The target is a metallophosphoesterase of the TIGR00282 family. Its site is a largely helical surface, where a hydrophobic patch lies among charged side chains and adjoining loops.

Target sequence: MNILFIGDIFGRTGRNLLRDNLIKIIVENHIDFTIANGENSAGGVGITREIYEDLISYGIDVVTLGNHAWAQKKIFDFIGHADRMVRPANYPEGTPGNPYVIVEVKGKRIAVINMCGRVFMDCLECPFKTIDRILNEIEGKADIKILDFHAEATSEKIAMGWYLDGRITAVLGTHTHVQTADERILPKGTAYITDVGMTGPTNSVLGVKTDIIIKKFLTNLPCKFEAAEDNGQINGVILRIDDNNIATDIERLKII

Starting 64-residue minibinder: MKLGLTEEEKEILRIPAEAFKSPEEMREQNKKRRKIVERFLKLYRATRSKEAAEYVLKRIEERR

Modelled complex:
């Protein structure tokens, strides 16, 4: 079983890169299931119904979100029926959308879970306690379990990896938009990377036009952020999972 | 079971995003494209035919 996870899709540049290249990536790497973080896909903040449907049409099986999930207000019109979209699980009880989804692929049940960190981010429910509850809920219902841990602080991300080692198939960090070179299989068999990176414009500050961000830092005055529209990159990881549902390999994918 | 794409289907898959004049035009094409992609990936994953997949990829690459 080969699973592709595509890092934070940023704006039109990120979406168009996947439209044009994802099928090739899937076939060349023998991918059975594709997950992508879509929380920046609408101009850099949030997602719309049309963009969600487009992403599915490109060959993405499940879309995960993050702290910008609610940035496009019309999400409330469709999130309750978006059965291939996952929002962070550590929002309060009664929050619309799916904290996880389970999809059957080739006789295997794949759980995709989304979670936000709390260090330098909103004070949501504890992600460590929330993932414990979810793993108990899905006991016997999923064979392969993938966490998109959308978090800022590397210490929180690395701690989550160690906390879940041997209890989950993979812990994949998102949010910082910078792919880390620390991918590994942890001692008890869990695949881990601190950050998958961003799929979007390369000549940018985390997706935003460089001159705008530099002016913001120089002046500390309000700026209207604009997505960069240069040629882009695809950042992702490929998980190779054996018949016993253990990750045997995690490989960084970077296509410029 | 056959992994083949018709010549028309291959042409649809080859059109890059930058070739569309409007978002509406691209979205209409994405609807047709979705059906082709879903069928192809379902058959490819079921059969795991490397030869058929490589043939399709080569034809797509030759148009880029």
């Amino acid at each position: 079983m080969n699973i592709l996870f595509i890092g934070d899709i940023f704006g039109r540049t990120g979406r168009n890169l996947l439209r044009d290249n994802l099928i090739k990536i899937i076939v060349e790497n023998h991918i059975d299931f594709t997950i992508a973080n879509g929380e920046n896909s609408a101009g850099g903040v949030g997602i719309t119904r049309e963009i969600y449907e487009d992403l599915i049409s490109y060959g993405i099986d499940v879309v995960t979100l993050g702290n910008h999930a609610w940035a496009q207000k019309k999400i409330f019109d469709f999130i309750g029926h978006a059965d291939r979209m996952v929002r962070p699980a550590n929002y309060p009880e009664g929050t619309p959308g799916n904290p996880y989804v389970i999809v059957e692929v080739k006789g295997k049940r794949i759980a995709v879970i989304n979670m936000c960190g709390r260090v330098f981010m909103d004070c949501l429910e504890c992600p460590f306690k929330t993932i414990d509850r979810i793993l108990n809920e899905i006991e016997g219902k999923a064979d392969i379990k993938i966490l998109d841990f959308h978090a800022e602080a590397t210490s929180e991300k690395i701690a989550m990896g160690w906390y879940l080692d041997g209890r989950i198939t993979a812990v994949l960090g998102t949010h910082t938009h910078v792919q880390t070179a620390d991918e590994r299989i942890l001692p008890k068999g869990t695949a881990y990377i601190t950050d998958v990176g961003m799929t979007g414009p390369t000549n940018s500050v985390l997706g935003v036009k460089t001159d705008i961000i530099i002016k913001k830092f120089l002046t500390n005055l309000p700026c209207k952020f604009e997505a960069a529209e240069d040629n882009g990159q695809i950042n992702g990881v490929i998980l190779r999972i054996d018949d016993n549902n253990i990750a045997t390999d995690i490989e960084r994918l970077k296509i410029i | 079971m056959k992994l083949g794409l018709t010549e028309e289907e291959k042409e649809i898959l080859r059109i890059p995003a930058e070739a569309f004049k409007s978002p509406e035009e691209m979205r209409e094409q994405n609807k047709k494209r979705r059906k082709i992609v879903e069928r192809f990936l379902k058959l490819y994953r079921a059969t795991r035919s490397k030869e058929a997949a490589e043939y399709v990829l080569k034809r797509i690459e030759e148009r880029r």

The binder lays its second helix across the site, from target E50 and D54, over the hydrophobic I23, I26 and V27, to H30 and D32. The preceding binder loop meets target N16, R19 and D20, and the third helix covers target K24. The structures and binding effects described here, however plausible, are computed and not measured. Each candidate is built from and compared with the incumbent, the best design so far, and all mutations are in the binder.

P23E is predicted to boost binding greatly. The proline, early in the second helix, has no steady contact with the target, whereas the glutamate lies against target R12 and forms a salt bridge with R15. An acid beside two arginines is a likely source of the gain. This candidate becomes the incumbent.

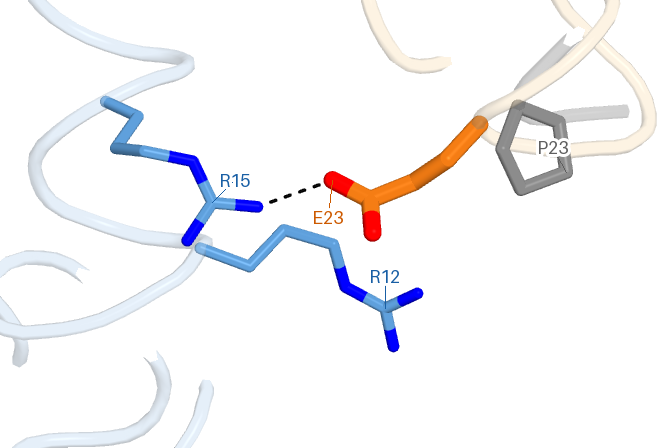
P23E beside target R12 and R15, with the old side chain in gray, the new one in orange and target residues in blue. Here and below, any dashes link polar atoms that lie close in one sampled model; the discussion ignores those that don't recur across predictions.

R33M is computed to be highly unfavorable. In the incumbent, this second-helix arginine rests against target R19, despite their like charges, and hydrogen-bonds to its backbone. Methionine cannot donate that side-chain bond, which may matter in this setting, but the candidate cannot be placed reliably enough to tell.

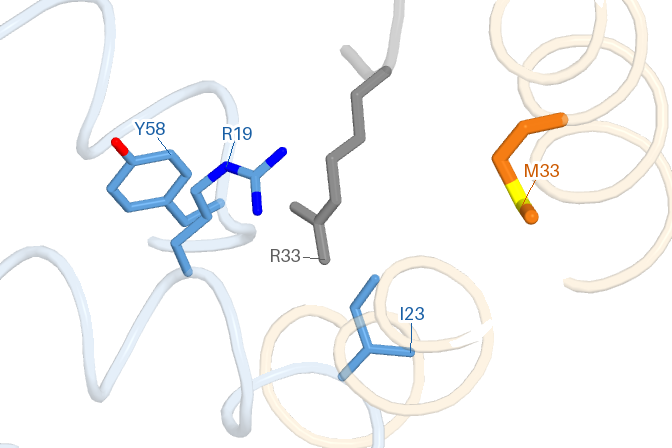
R33M, overlaid on the earlier pose, with target R19, I23 and Y58.

P16H comes out far behind in the prediction. The loop proline only grazes target R19 and D20, and the histidine variant has no dependable binding geometry. Contacts explain little here; the rigid proline may shape the loop so that its neighbors can make their backbone hydrogen bonds.

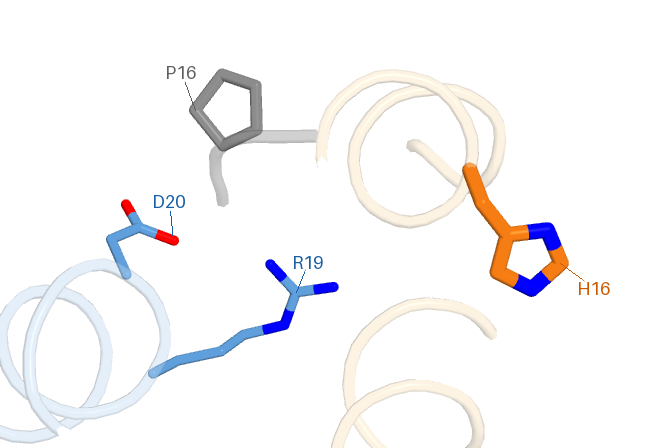
P16H, overlaid on the earlier pose, near target R19 and D20.

R33H+R34Y+L41F is expected to be a much weaker binder. The original residues line the second helix, with R33 against target R19, R34 against target I56 and S57, and L41 against target I26. Three new rings may fit poorly along this face, but the modelled complex is too uncertain to show it, and no single mutation can be blamed.

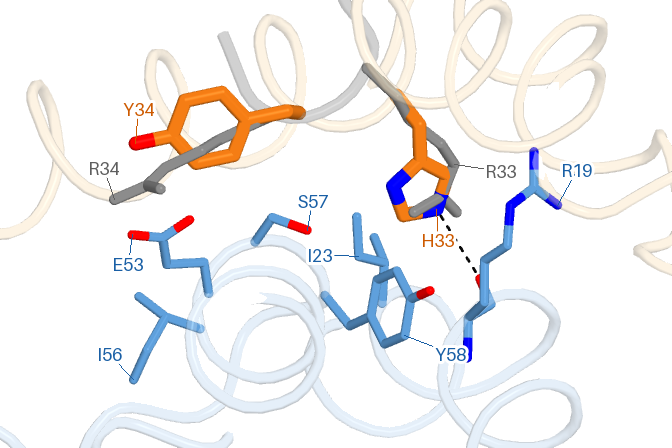
R33H and R34Y among target R19, I23, I56, S57 and Y58.

F20N+R27E+R48Q is predicted to diminish binding sharply. It removes the ring that lies on target R19 and two arginines that form salt bridges, R27 with target D54 and R48 with target D32. The new glutamate would also face an acidic patch. Any of these changes could contribute, and no credible complex emerges to separate them.

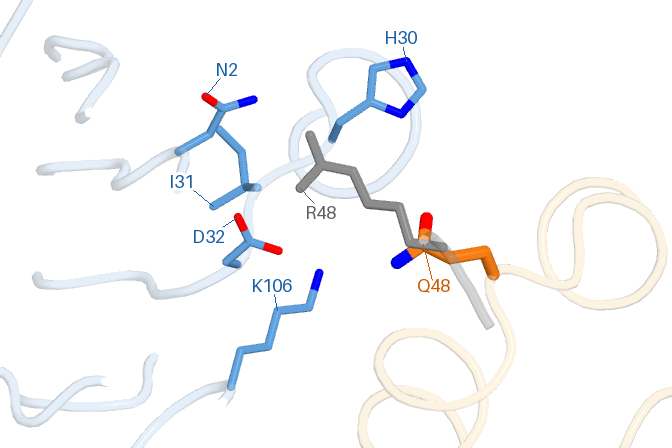
R48Q with target N2, H30, I31, D32 and K106.

E23D+N30V+L41M is expected to hurt badly. In the incumbent, E23 pairs with target R15, N30 hydrogen-bonds to target R19, D54 and Y58, and L41 touches target I26. Valine cannot reproduce the asparagine's network, and aspartate has less reach than glutamate. The candidate's placement is unresolved, as is each mutation's share of the loss.

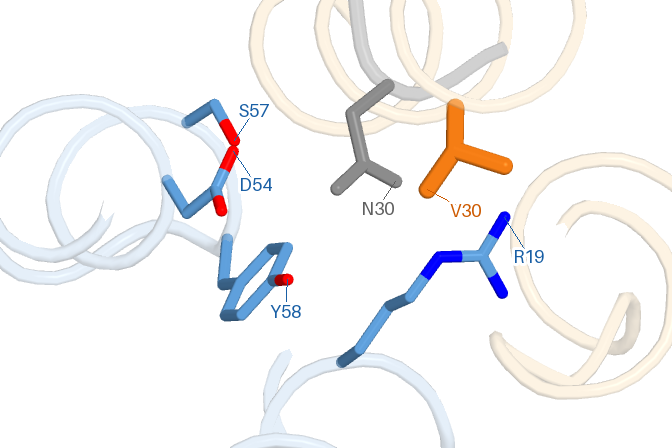
N30V, overlaid on the earlier pose, with target R19, D54, S57 and Y58.

With F20D, the design is expected to be a far weaker binder. The loop phenylalanine rests on target R19, and with aspartate there the binder finds no convincing position. Although an acid might seem a natural partner for arginine, the result suggests that this spot needs the broad face of a ring more than an opposite charge.

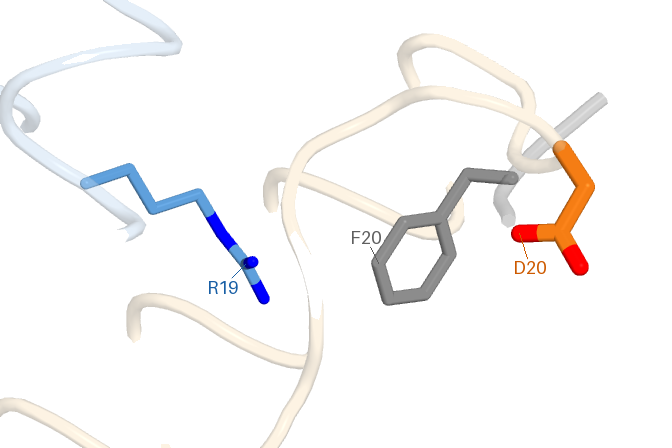
F20D, overlaid on the earlier pose, beside target R19.

R34E is computed to be strongly unfavorable. The arginine lies along target I56 and S57 without a salt bridge, and the glutamate's contacts cannot be assigned with confidence. A shorter side chain probably covers less of that surface, and its negative charge may be repelled by nearby target E53 and D54.

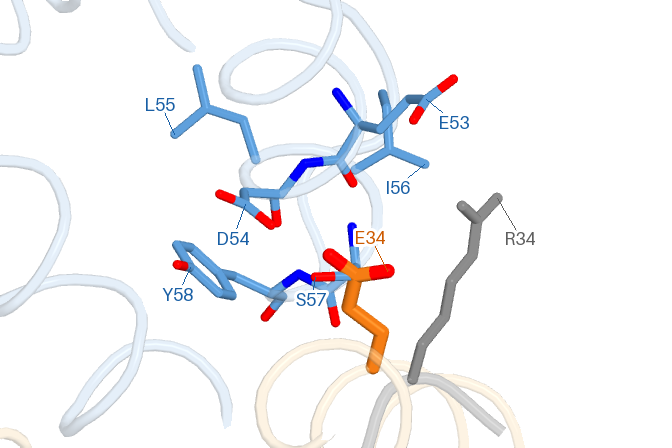
R34E, overlaid on the earlier pose, along target E53 through Y58.

L41I leaves predicted binding about the same. Leucine sits against target I26, while isoleucine only brushes I26 and G59. This second-helix position appears to tolerate looser packing from a hydrophobic residue of equal size. The incumbent keeps its leucine.

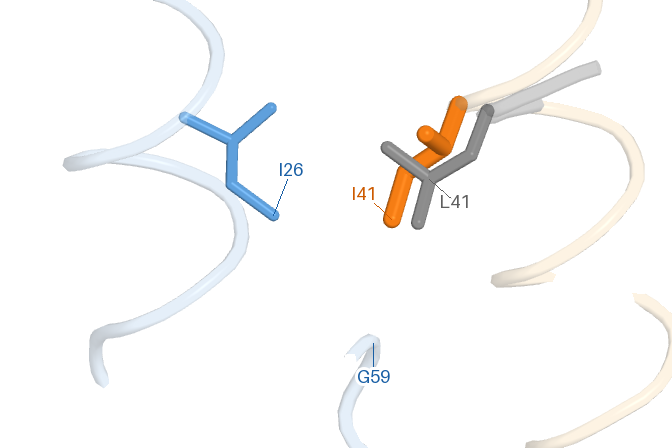
L41I next to target I26 and G59.

R27L is predicted to diminish binding substantially. Arginine contacts target E50 and forms a salt bridge with D54, which leucine hardly reaches. Binder N30 also loses its hydrogen bond to target D54, and binder F20 its packing against target R19. A polar contact with this acidic patch may therefore steady the surrounding interface.

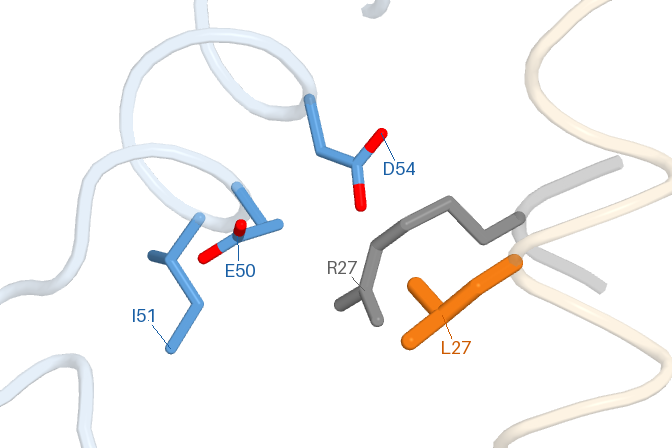
R27L facing target E50, I51 and D54.

Y55E comes out ahead in the prediction. Neither residue at this third-helix position makes a lasting contact with the target. Elsewhere, binder R59 now lies near the like-charged target K24, and binder R48 loses its contacts with target H30, so the interface does not explain the gain. An effect on the binder's own fold or overall charge is possible. The new incumbent carries P23E+Y55E.

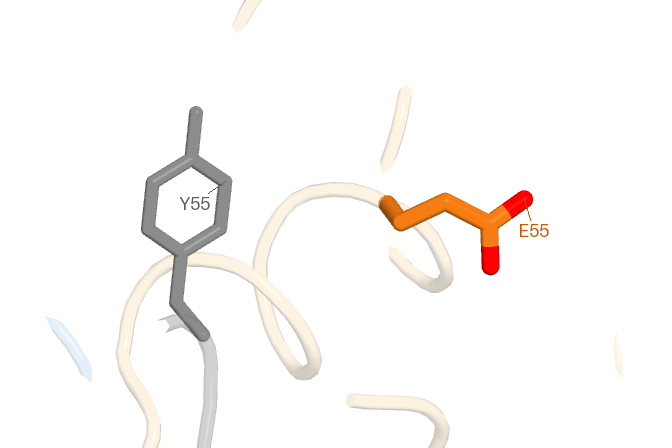
Y55E, with the old binder overlaid on the new pose and no target residue near enough to draw.

E23F+R33L+R59E is expected to hurt severely. The mutations remove the salt bridge from E23 to target R15 and the hydrogen bond from R33 to the backbone of target R19, while reversing a positive charge near target K24. Any benefit from that reversal appears to be outweighed, although the candidate yields no trustworthy structure in which to check.

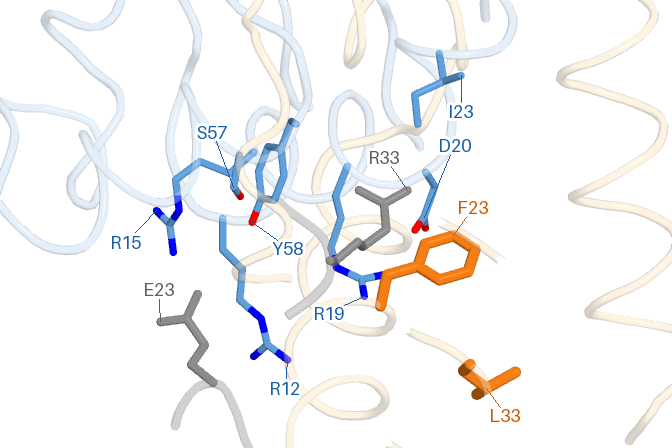
R33L and E23F, overlaid on the earlier pose, with target residues including R12, R15, R19 and Y58.

L57Y is computed to be unfavorable. The third-helix leucine contacts both target I23 and K24 in the incumbent, whereas tyrosine keeps only K24. The larger, more polar ring seems to fit the edge of the hydrophobic patch less well, and leucine stays.

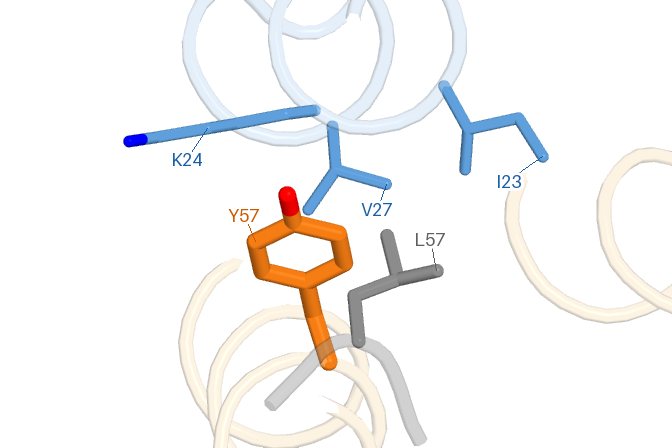
L57Y with target I23, K24 and V27.

R33M+K35P+V37N is predicted to boost binding by a wide margin. All three positions lie in the second helix. M33 gives up the arginine's contacts with target R19, including the close approach of like charges, and settles against target Y58. N37 keeps the valine's contact with target I23 and adds a hydrogen bond to the backbone of target S57. P35 has no steady target contact, like the lysine before it, although proline can bend a helix. In addition, binder L41 reaches target I23, binder R45 gains a salt bridge with target D61, and binder L57 trades target I23 for V27.

R33M alone is highly unfavorable in the prediction for an earlier incumbent, so methionine's fit here probably depends on the residues around it. No one mutation can take the credit, and all three pass into the new incumbent.

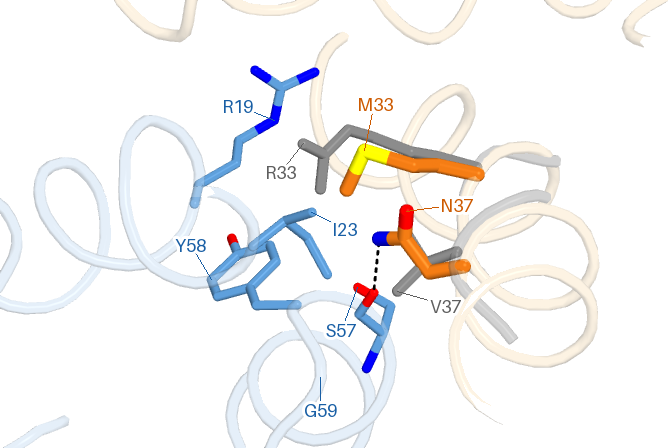
R33M and V37N among target R19, I23, S57, Y58 and G59.

F20R falls far behind in the prediction. The phenylalanine that covers target R19 gives way to a positive charge, and no well-defined complex results. Repulsion between the arginines may contribute, but because aspartate also fares badly here, loss of the ring is the simpler common explanation.

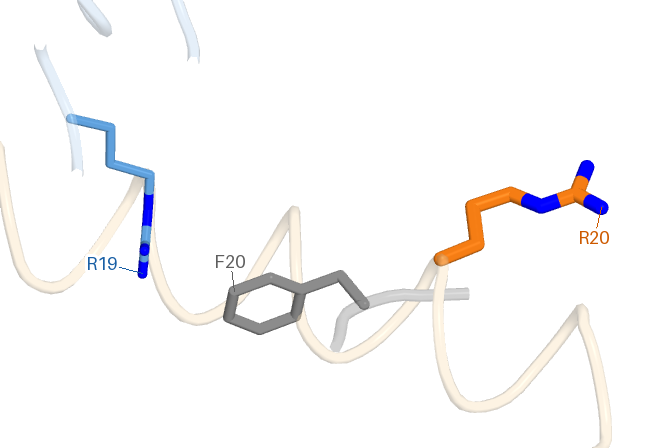
F20R, overlaid on the earlier pose, next to target R19.

R27Y is computed to be roughly neutral. Tyrosine forfeits the salt bridge with target D54, but it keeps the contact with E50, hydrogen-bonds to E53 and removes a like charge near target R15. Set beside R27L, this suggests that a long side chain with a polar tip can serve the acidic patch without being charged. The incumbent retains arginine.

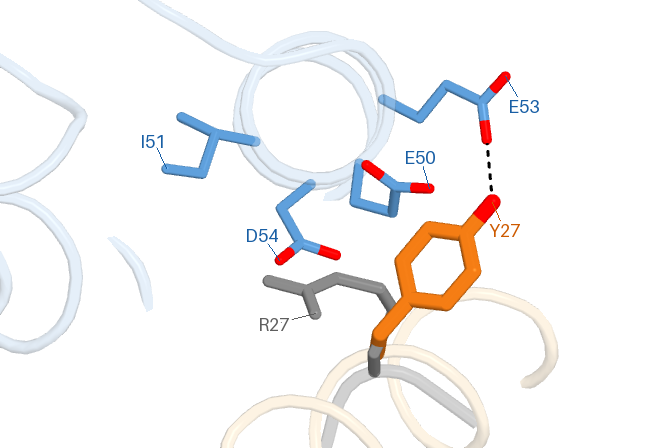
R27Y facing target E50, I51, E53 and D54.

A17G is expected to give a much weaker binder. The loop alanine nestles against target N16 and makes a backbone hydrogen bond to target D20. Glycine bonds to both through its backbone but loses the packing, while binder M26 shifts from target R19 to R12 and N16. The extra hydrogen bond apparently does not make up for the missing methyl group and a more flexible loop.

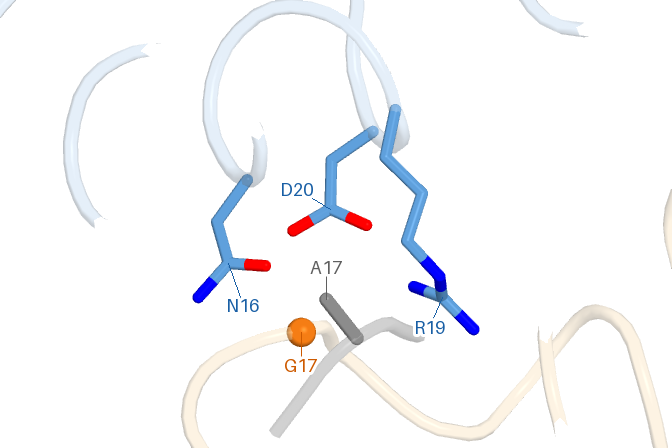
A17G beside target N16, R19 and D20.

N37Y+F40Y+L57F is predicted to diminish binding greatly. In the incumbent, these binder residues together cover target I23, K24 and V27, and N37 also bonds to the backbone of target S57. Every replacement is larger, so crowding is a reasonable guess, but the binder's position is uncertain and the individual effects remain unknown.

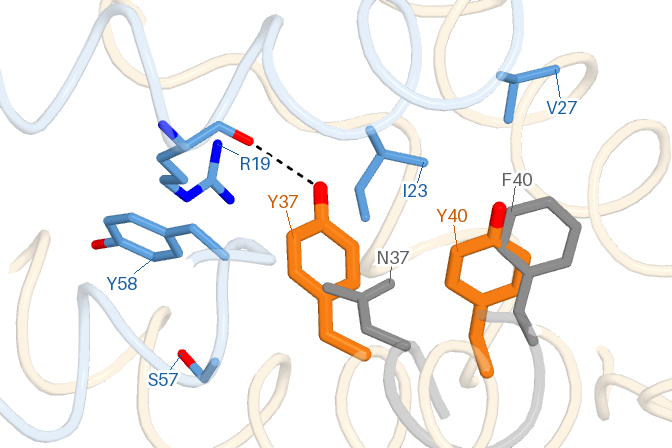
N37Y and F40Y with target R19, I23, V27, S57 and Y58.

The best design overall carries P23E+R33M+K35P+V37N+Y55E. It is expected to be a much stronger binder than the starting design, and its interface is modelled with confidence.

Final sequence: MKLGLTEEEKEILRIPAEAFKSEEEMREQNKKMRPINERFLKLYRATRSKEAAEEVLKRIEERR

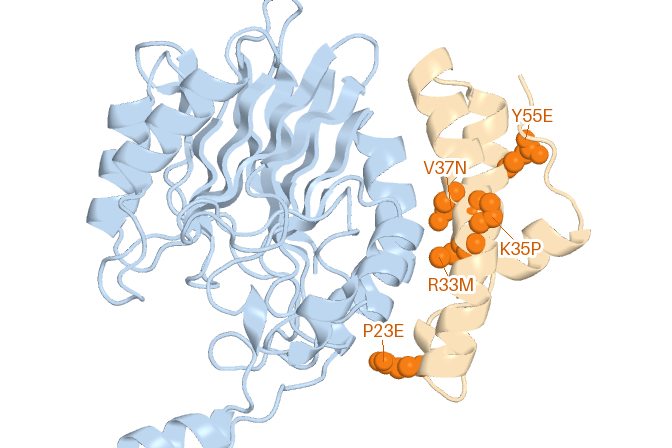
The whole final complex, with the target in pale blue, the binder in pale orange and the side chains that differ from the start as orange spheres.

Against this target, the predictions favor a helix that matches each part of the site in turn. It begins with glutamate at binder position 23 for target R12 and R15, followed by a long, polar-tipped residue at 27, either arginine or tyrosine, for the acidic patch. Binder N30 supplies the central hydrogen bonds, and R34 covers target I56 and S57. Binder M33 and N37 are favored as a set with P35. Hydrophobic residues at binder positions 40, 41 and 57 cover target I23, I26 and V27, while binder Y44, R45 and R48 make polar contacts around target H30 and D32. The roles of N30, F40, Y44, R45 and R48 rest on modelled contacts, since none is varied alone. In the binder's loop, the predictions prefer proline at 16, alanine at 17 and phenylalanine at 20 against target R19.

The predictions disfavor either charge at binder position 20, leucine at 27, glutamate at 34, tyrosine at 57, methionine at 33 without its accompanying mutations, and substitutions likely to loosen the loop or crowd the interface with several larger rings at once.